# A nanobody against a Pedobacter Arm DNA-binding domain-containing protein

The nanobody covered a largely helical surface on its target, an Arm DNA-binding domain-containing protein from Pedobacter. Aliphatic and charged side chains lined the helices, and the adjoining loops added several aromatic rings. All structures and binding outcomes here were computer predictions, not measurements.

Target sequence: MKKHCKLSILFWLWKAKAAKDGKAPIYARLTIDNENVEMSTGRKVLPEFWDNNSKTVKEKGVEGKKTNSHLRDMTVDSERLYTVLQSRYDQIDPGLLKMLYKNPFDQKLKLQWKKKFYPR

Starting nanobody: QVQLQESGGGLVQAGGSLRLSCAASGNSVSDFVTGWYRQAPGKEREFVAGINLIGRTNYADSVKGRFTISRDNAKNTVYLQMNSLKPEDTAVYYCAVIDLSPSSPYDIKLYWGQGTQVTVSS

Predicted complex (target, then binder):
């Protein structure tokens, strides 16, 4: 019987890493089958403009719209990549997805992924 | 086994353009994550551009807006279009591939081409 493993993507604001301008980075948490990894979105926002219920930026200006568009793009791209990987592998950990999404040629990222999900 | 052949390098004046090609043999380029790296004399090999399985591209900050990576699956070839070239772009450019055709992700392997020289004169 084949298990149905869904990809979950949650955006969150890492307030403790706020820069001097007060903007904090937005991170994505990727979850598959009770395992997760986190990756930077490359976007930052003032905490007062982050809507934690909708996981979006509530500022209506150009930067807020750009950020929300980027988060939607990350969701769509991650789901598309996950679908492609499911055609190749029976089980997919979120570390593999992060590695192939971000920079698959980074040997440190590959070693960290193998250590966490394929120890020894 | 994957074999990679770069071409399109050469000597060009600053401000000029070059298009590098990386032809892959063996497996289809649609099973590959591909990228370009470069190494200038006396420097470490650095990431330039990459394109993943779904066509998402990534660029080093030093080349954003000037370089474009693309893929032609029918020709099994990946390209690097380099515009507005600067003397600091002078390097050997390497094609790199991660082949995802193995049945286990633990067996994913990285392949490098032999490199093509790009020289930008002032």
């Amino acid at each position: 019987m084949k298990k149905h493993c869904k990809l979950s993507i949650l955006f969150w604001l890492w307030k403790a890493k706020a820069a001097k301008d007060g903007k904090a980075p937005i991170y994505a948490r990727l979850t598959i089958d009770n395992e997760n990894v986190e990756m930077s979105t490359g976007r930052k926002v003032l905490p007062e403009f982050w809507d934690n219920n909708s996981k979006t930026v509530k500022e209506k200006g150009v930067e807020g719209k750009k950020t929300n568009s980027h988060l939607r793009d990350m969701t769509v791209d991650s789901e598309r990549l996950y679908t492609v990987l499911q055609s190749r592998y029976d089980q997919i950990d979120p570390g593999l997805l992060k590695m192939l999404y971000k920079n698959p040629f980074d040997q440190k990222l590959k070693l960290q992924w193998k250590k966490k999900f394929y120890p020894r | 086994q994957v074999q990679l052949q770069e071409s399109g390098g050469g000597l060009v004046q600053a401000g000029g353009s070059l298009r590098l090609s990386c032809a892959a043999s063996g497996n289809s380029v649609s099973d590959f994550v591909t990228g370009w790296y470069r190494q200038a004399p006396g420097k470490e090999r650095e990431f330039v551009a990459g394109i993943n399985l779904i066509g998402r591209t990534n660029y080093a900050d030093s080349v954003k807006g000037r370089f474009t990576i693309s893929r032609d699956n029918a020709k099994n070839t990946v390209y690097l279009q380099m515009n507005s070239l600067k003397p600091e772009d002078t390097a050997v450019y390497y094609c790199a591939v991660i082949d995802l055709s193995p049945s286990s992700p633990y067996d994913i392997k990285l392949y490098w081409g032999q490199g093509t020289q790009v020289t930008v004169s002032s």

Numbering is sequential along each chain, with no antibody scheme. Residues belong to the nanobody unless marked as the target's. A script made each mutant from the best design so far, the incumbent, which was replaced only when bettered.

## Mutant 1

L53K, V97A and P105V seemed to diminish predicted affinity sharply, leaving no reliable pose. In CDR2, L53 had rested on target L81 and V84. In CDR3, P105 had lain against target Y89, L96 and W113, while V97 only grazed target F105. A charge on a hydrophobic patch or the loss of proline's rigidity could each have been responsible.

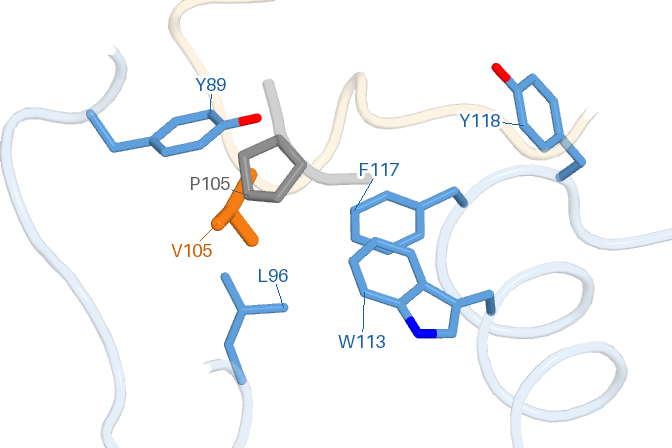
P105V near target Y89, L96 and W113, with the old side chain gray, the new one orange and target residues blue. In every panel, a dashed line is a polar contact in that particular model; only those that persist from model to model count as bonds in the text.

## Mutant 2

With N52G, I54W and I98N, the predicted interface was far worse than the incumbent's, and no credible pose emerged. N52 had made little contact, but its CDR2 neighbor I54 had packed against target D77, R80 and L81, and I98 in CDR3 against target P104 and F105. Tryptophan may have been too bulky, or asparagine too polar.

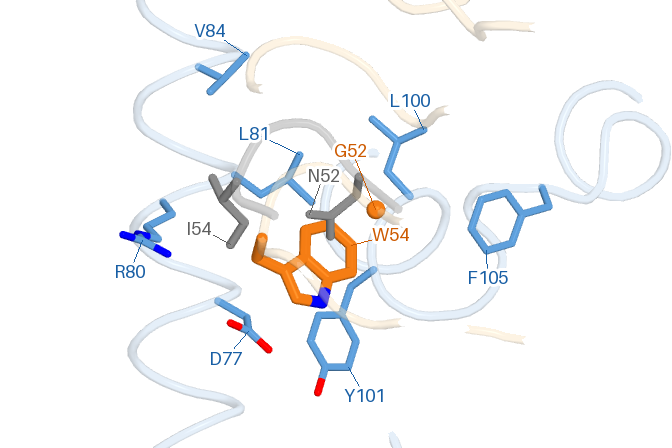
I54W and N52G near target D77, R80, L81 and Y101.

## Mutant 3

Versus the incumbent, V33N was probably the stronger binder in the model, and it was carried forward. This CDR1 side chain lay against target P104 and F105 both before and after. Around it, framework F47 reached target F105, and N52 and R56 gained hydrogen bonds to the backbone of target L100 and Y101, respectively. R56 gave up its salt bridge to target D77, and A96 eased away from target F105. The benefit therefore looked indirect, perhaps a better seating of CDR2.

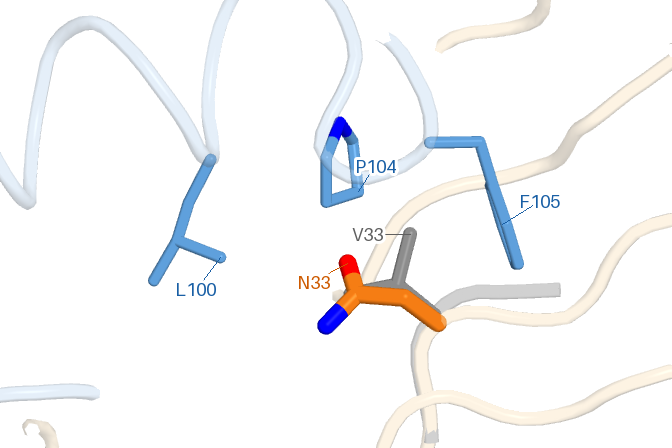
V33N beside target L100, P104 and F105.

## Mutant 4

I54L, A96L, L100T and Y106I appeared to cut predicted affinity severely. L54 kept the isoleucine's partners. In CDR3, L96 reached target F105, and T100 hydrogen-bonded to target R88. I106 touched target K114 and Y118 but lost the tyrosine's packing on target W113 and hydrogen bond to target Y118. Other contacts came and went, without explaining so large a drop.

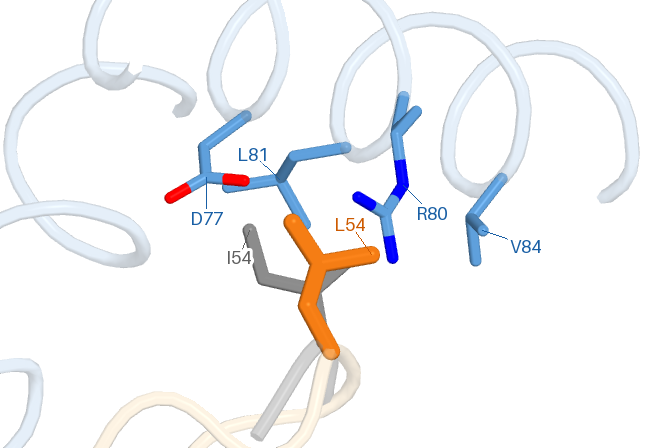
I54L against target D77, R80 and L81.

## Mutant 5

The predicted interface for R56V, I98F and I108T was likely on a par with the incumbent's, which stayed. V56 traded hydrogen bonds to the target backbone for packing on target D77, keeping target Y101. F98 held target F105 but not P104. In CDR3, T108 exchanged packing on target M99 and W113 for a backbone hydrogen bond to target K110. Gains and losses may have cancelled.

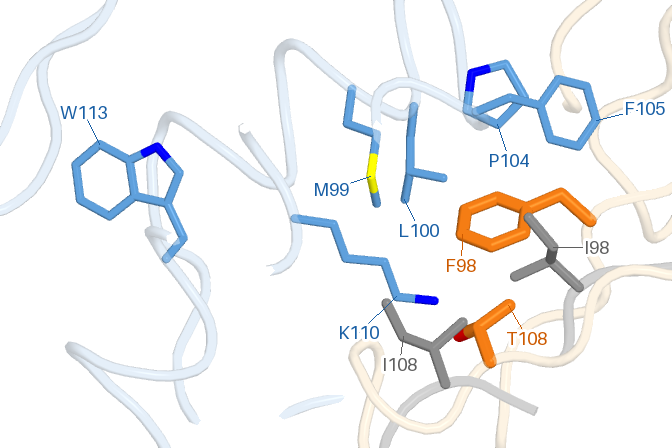
I98F and I108T near target M99, P104, F105, K110 and W113.

## Mutant 6

Against the incumbent, the I54F, N58D, S101N and Y106H mutant was predicted to bind far more weakly. The pose shifted, with F54 leaving target R80 for target Y101. N101 lost the serine's backbone bond to target Y89, and H106 kept only target Y118. D58 hydrogen-bonded to target N103, but positions 52, 56 and 58 all lost bonds to the target backbone, plausibly loosening CDR2.

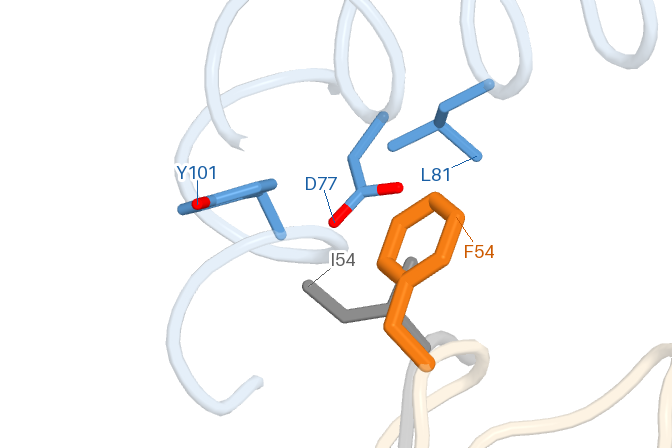
I54F near target D77, L81 and Y101, with the old binder laid onto the new pose.

## Mutant 7

N33V, S101V, Y106G and I108R seemed to lower predicted affinity greatly. The pose moved again. G106 had no side chain to cover target W113 and Y118, and V101 lost the backbone bond to target Y89. R108 reached target Y89 and W113, apparently without compensating. Reverting position 33 kept its contacts but presumably surrendered the earlier gain.

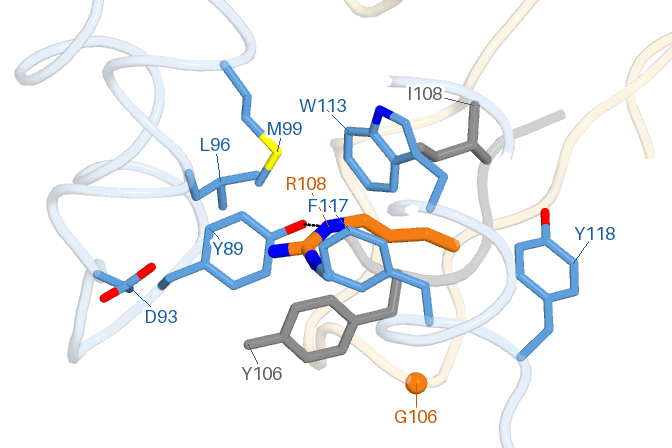
I108R and Y106G near target Y89, M99, W113 and Y118.

## Mutant 8

For R56S, A96L, Y106H and I108H, the modelled interface was likely worse than the incumbent's. S56 hydrogen-bonded to target D77 but let go of target Y101 and K102. L96 reached target F105 as N33 lost it. H106 kept the tyrosine's packing without its hydrogen bond, and H108 exchanged target M99 for K110. The new polar contacts may not have repaid those lost.

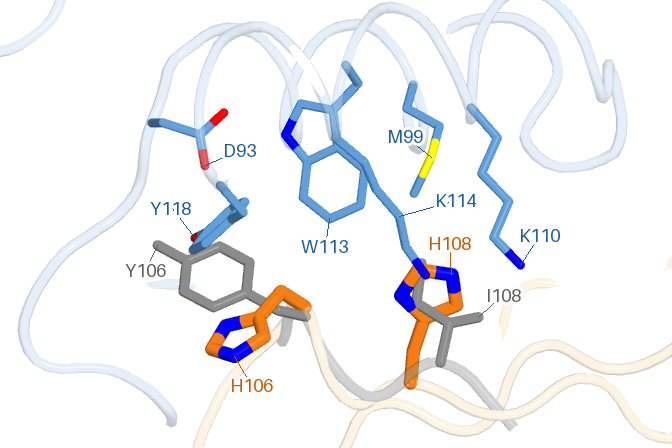
Y106H and I108H near target M99, K110, W113 and Y118.

## Mutant 9

Compared with the incumbent, T34A, A96Q and I108M together were predicted to bind more tightly, and all three were kept. Position 34 in CDR1 remained peripheral. Q96 packed on target F105, which alanine had scarcely reached, and M108 kept target W113 while releasing target M99. L100 and Y106 gained backbone-mediated bonds to target R88 and F117, respectively, as S101 lost its bond to target Y89. CDR3 may have settled better, though reaching target F105 had not rescued the A96L mutants.

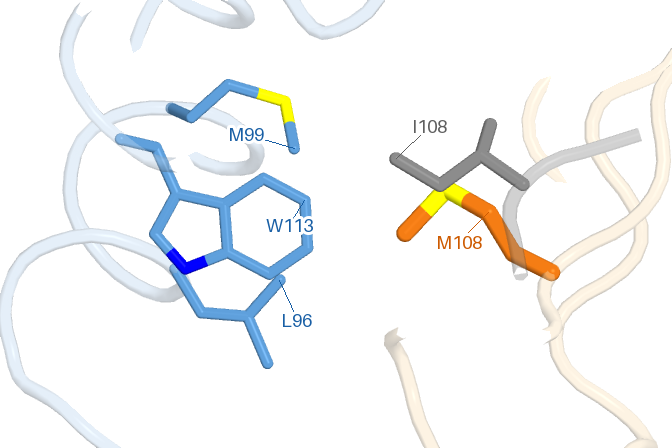
I108M beside target L96, M99 and W113.

## Mutant 10

I51L, L100Y and Y106F appeared to erode predicted affinity badly. Position 51 in CDR2 stayed marginal. Y100 touched target L100 but lost the backbone bond to target Y89, although S101 regained one. F106 still packed but no longer bonded to the backbone of target F117, and M108 slipped off target W113. A ring at 100 may have displaced the loop.

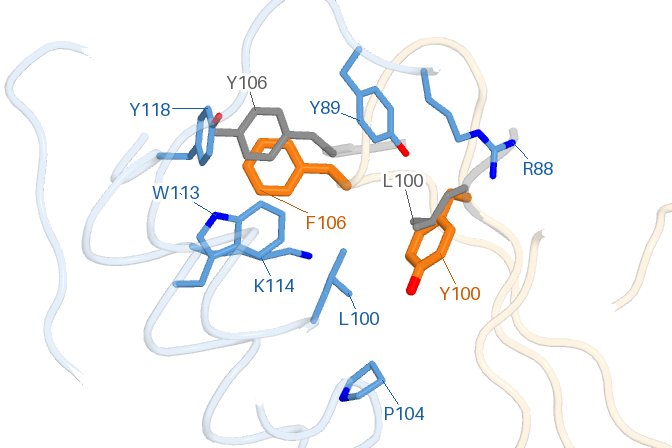
Y106F and L100Y near target R88, Y89, W113 and Y118.

## Mutant 11

The computed interface for D31S, N33Y and I98V was much poorer than the incumbent's. In CDR1, S31 lost target R88. Both Y33 and V98 lost target P104, and the pose shifted, bringing F32 onto target L85, R88 and L100 while framework Y37 and F47 left target F105. Tyrosine was perhaps too large for a site that had accepted valine and asparagine.

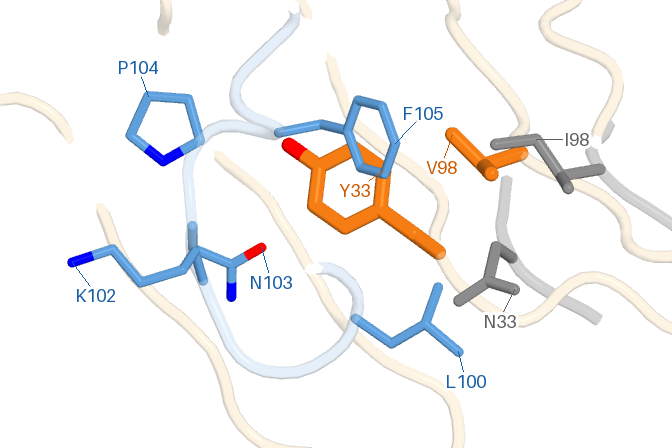
N33Y and I98V near target N103, P104 and F105.

## Mutant 12

Versus the incumbent, the R56E, L100W and Y106W mutant was probably a far weaker binder, with no dependable pose predicted. The original residues had hydrogen-bonded to target Y101, Y89 and F117, respectively. Glutamate near target D77 could have been repelled, and two tryptophans could have crowded CDR3.

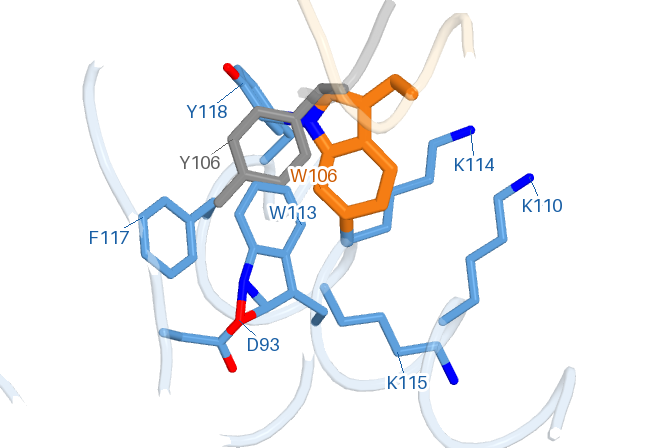
Y106W near target W113, K114, F117 and Y118.

## Mutant 13

L100V, Y106M and L110E seemed to enhance predicted affinity, and this mutant became the incumbent. V100 packed on target R88 and kept the backbone bond to target Y89. M106 lay against target K114 and Y118, so neither a ring nor a hydroxyl was essential there. At the end of CDR3, E110 formed a salt bridge with target K110, which leucine had only brushed. That charge pairing was an attractive explanation, but was never tested alone.

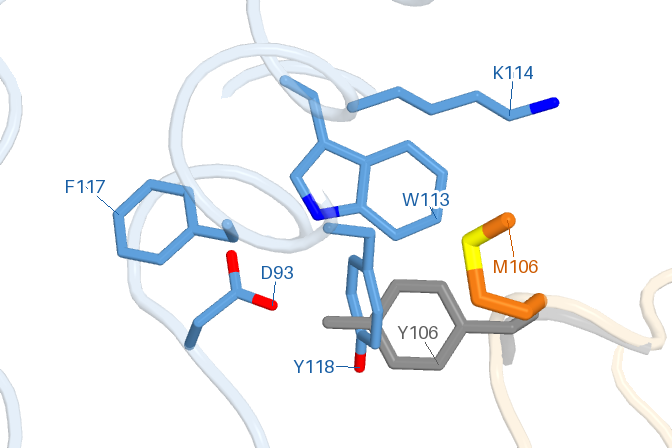
Y106M near target W113, K114 and Y118.

## Mutant 14

With G55D, S103R and M106R, the predicted interface roughly matched the incumbent's, and nothing was kept. Position 55 in CDR2 made no lasting contact either way. R103 in CDR3, replacing a barely engaged serine, formed a salt bridge with target D90. R106 kept target Y118 but approached target R120, and that repulsion may have offset the bridge.

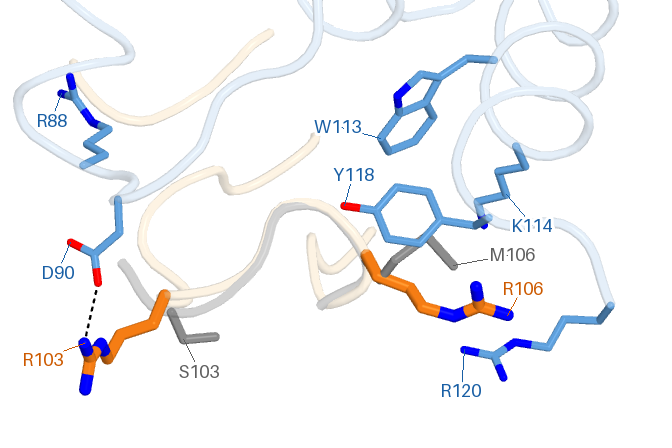
M106R and S103R near target D90, Y118 and R120.

## Mutant 15

Relative to the incumbent, the F32M, G55D, P102G and M106R mutant was expected to bind more strongly, and it took over. Positions 32 and 55 stayed clear of the target, G102 only skimmed target R88 and Y89, and R106 kept target Y118 without the close approach to target R120. L53 gained target V84, and M108 gained target L96. G55D and M106R had also appeared in the previous mutant, so the difference lay with F32M, P102G or the absence of S103R. Glycine may have let CDR3 relax.

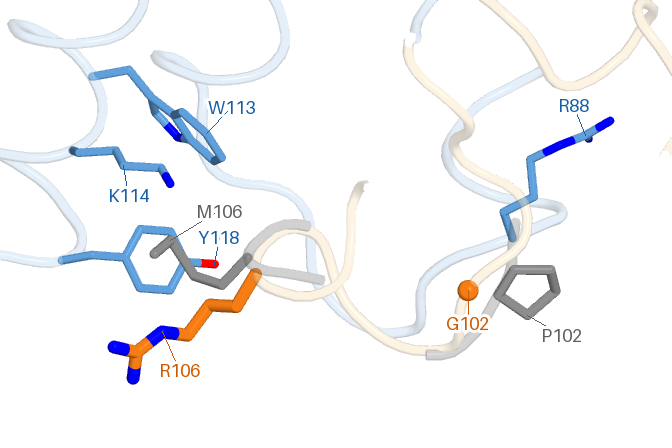
M106R and P102G near target R88, K114 and Y118.

## Mutant 16

D31F seemed to leave predicted affinity intact and was not adopted. The salt bridge to target R88 gave way to packing against the same arginine, while V100 moved its backbone bond from target Y89 to R88 and packed on both. Arginine can pair with a ring as well as a carboxylate, and here the arrangements looked interchangeable.

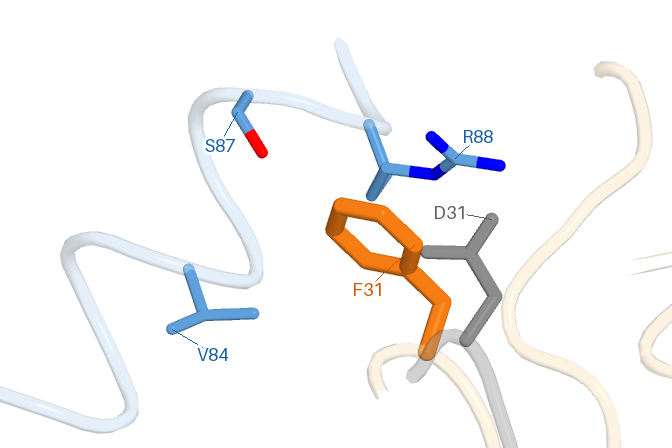
D31F beside target V84, S87 and R88.

## Mutant 17

The modelled interface for V100I was likely equal to that of the incumbent, so valine stayed. Isoleucine preserved the backbone bond to target Y89 and added packing on target R88. The extra carbon evidently fitted but bought little.

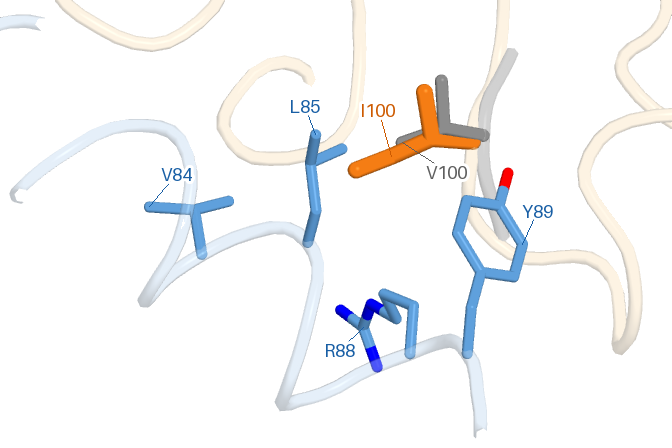
V100I near target L85, R88 and Y89.

## Mutant 18

Versus the incumbent, the L53W, R56W and V100I mutant was predicted to be much the weaker binder. W53 spread beyond target L81 and V84 onto L85 and R88. W56 still touched target Y101 but lost the bond to its backbone, and M108 left target L96. Since V100I alone had been neutral, one or both tryptophans probably caused the loss, despite the broader packing.

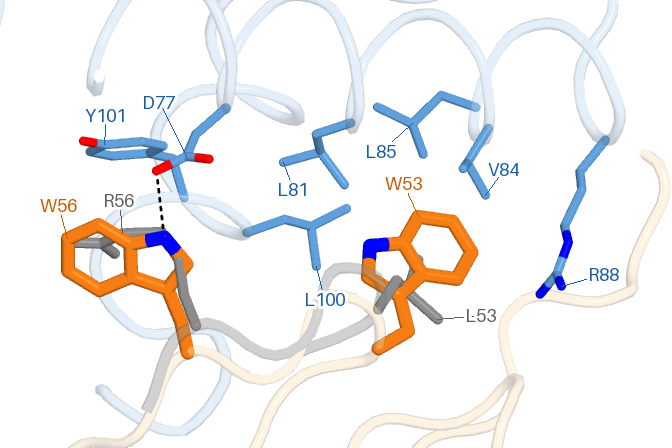
L53W and R56W near target L81, V84, R88 and Y101.

## The best design and what the target favored

Mutant 15 was the best overall, with a confidently modelled interface and predicted binding far better than the start's. It carried F32M, V33N, T34A, G55D, A96Q, L100V, P102G, Y106R, I108M and L110E.

Final nanobody: QVQLQESGGGLVQAGGSLRLSCAASGNSVSDMNAGWYRQAPGKEREFVAGINLIDRTNYADSVKGRFTISRDNAKNTVYLQMNSLKPEDTAVYYCQVIDVSGSSPRDMKEYWGQGTQVTVSS

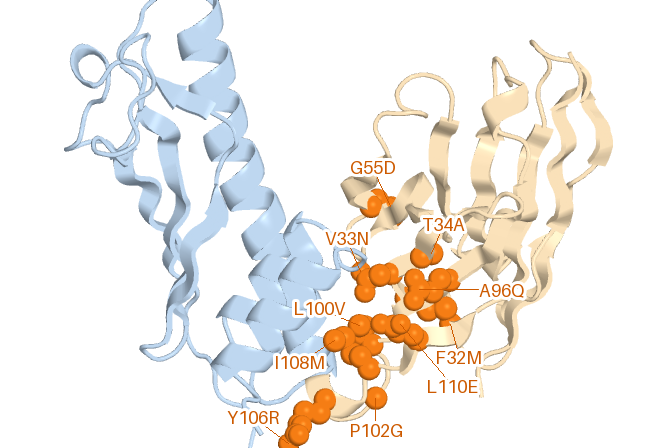
The final complex, with the target pale blue, the binder pale orange and side chains that differ from the start as orange spheres.

The predictions favored enclosing target P104 and F105 with N33, F47, Q96 and I98. Asparagine at 33 was the only gain isolated to one substitution. In CDR2, they favored aliphatic L53 and I54 on the helix around target L81, with N52, R56 and N58 hydrogen-bonding to the target backbone from L100 to K102, although valine at 56 was tolerated in one combination.

In CDR3, they favored valine or isoleucine at 100 beside target R88 and Y89, P105 and M108 against target L96 and W113, and a long, flexible side chain at 106 on target Y118. Glutamate at 110 complemented target K110, while target R88 accepted either aspartate or phenylalanine at 31.

Large aromatics at 33, 53, 54, 56 or 100, lysine at 53, glutamate at 56 and glycine at 106 appeared only in mutants predicted to bind far worse. Each came with other changes, so the case for avoiding them remained an inference.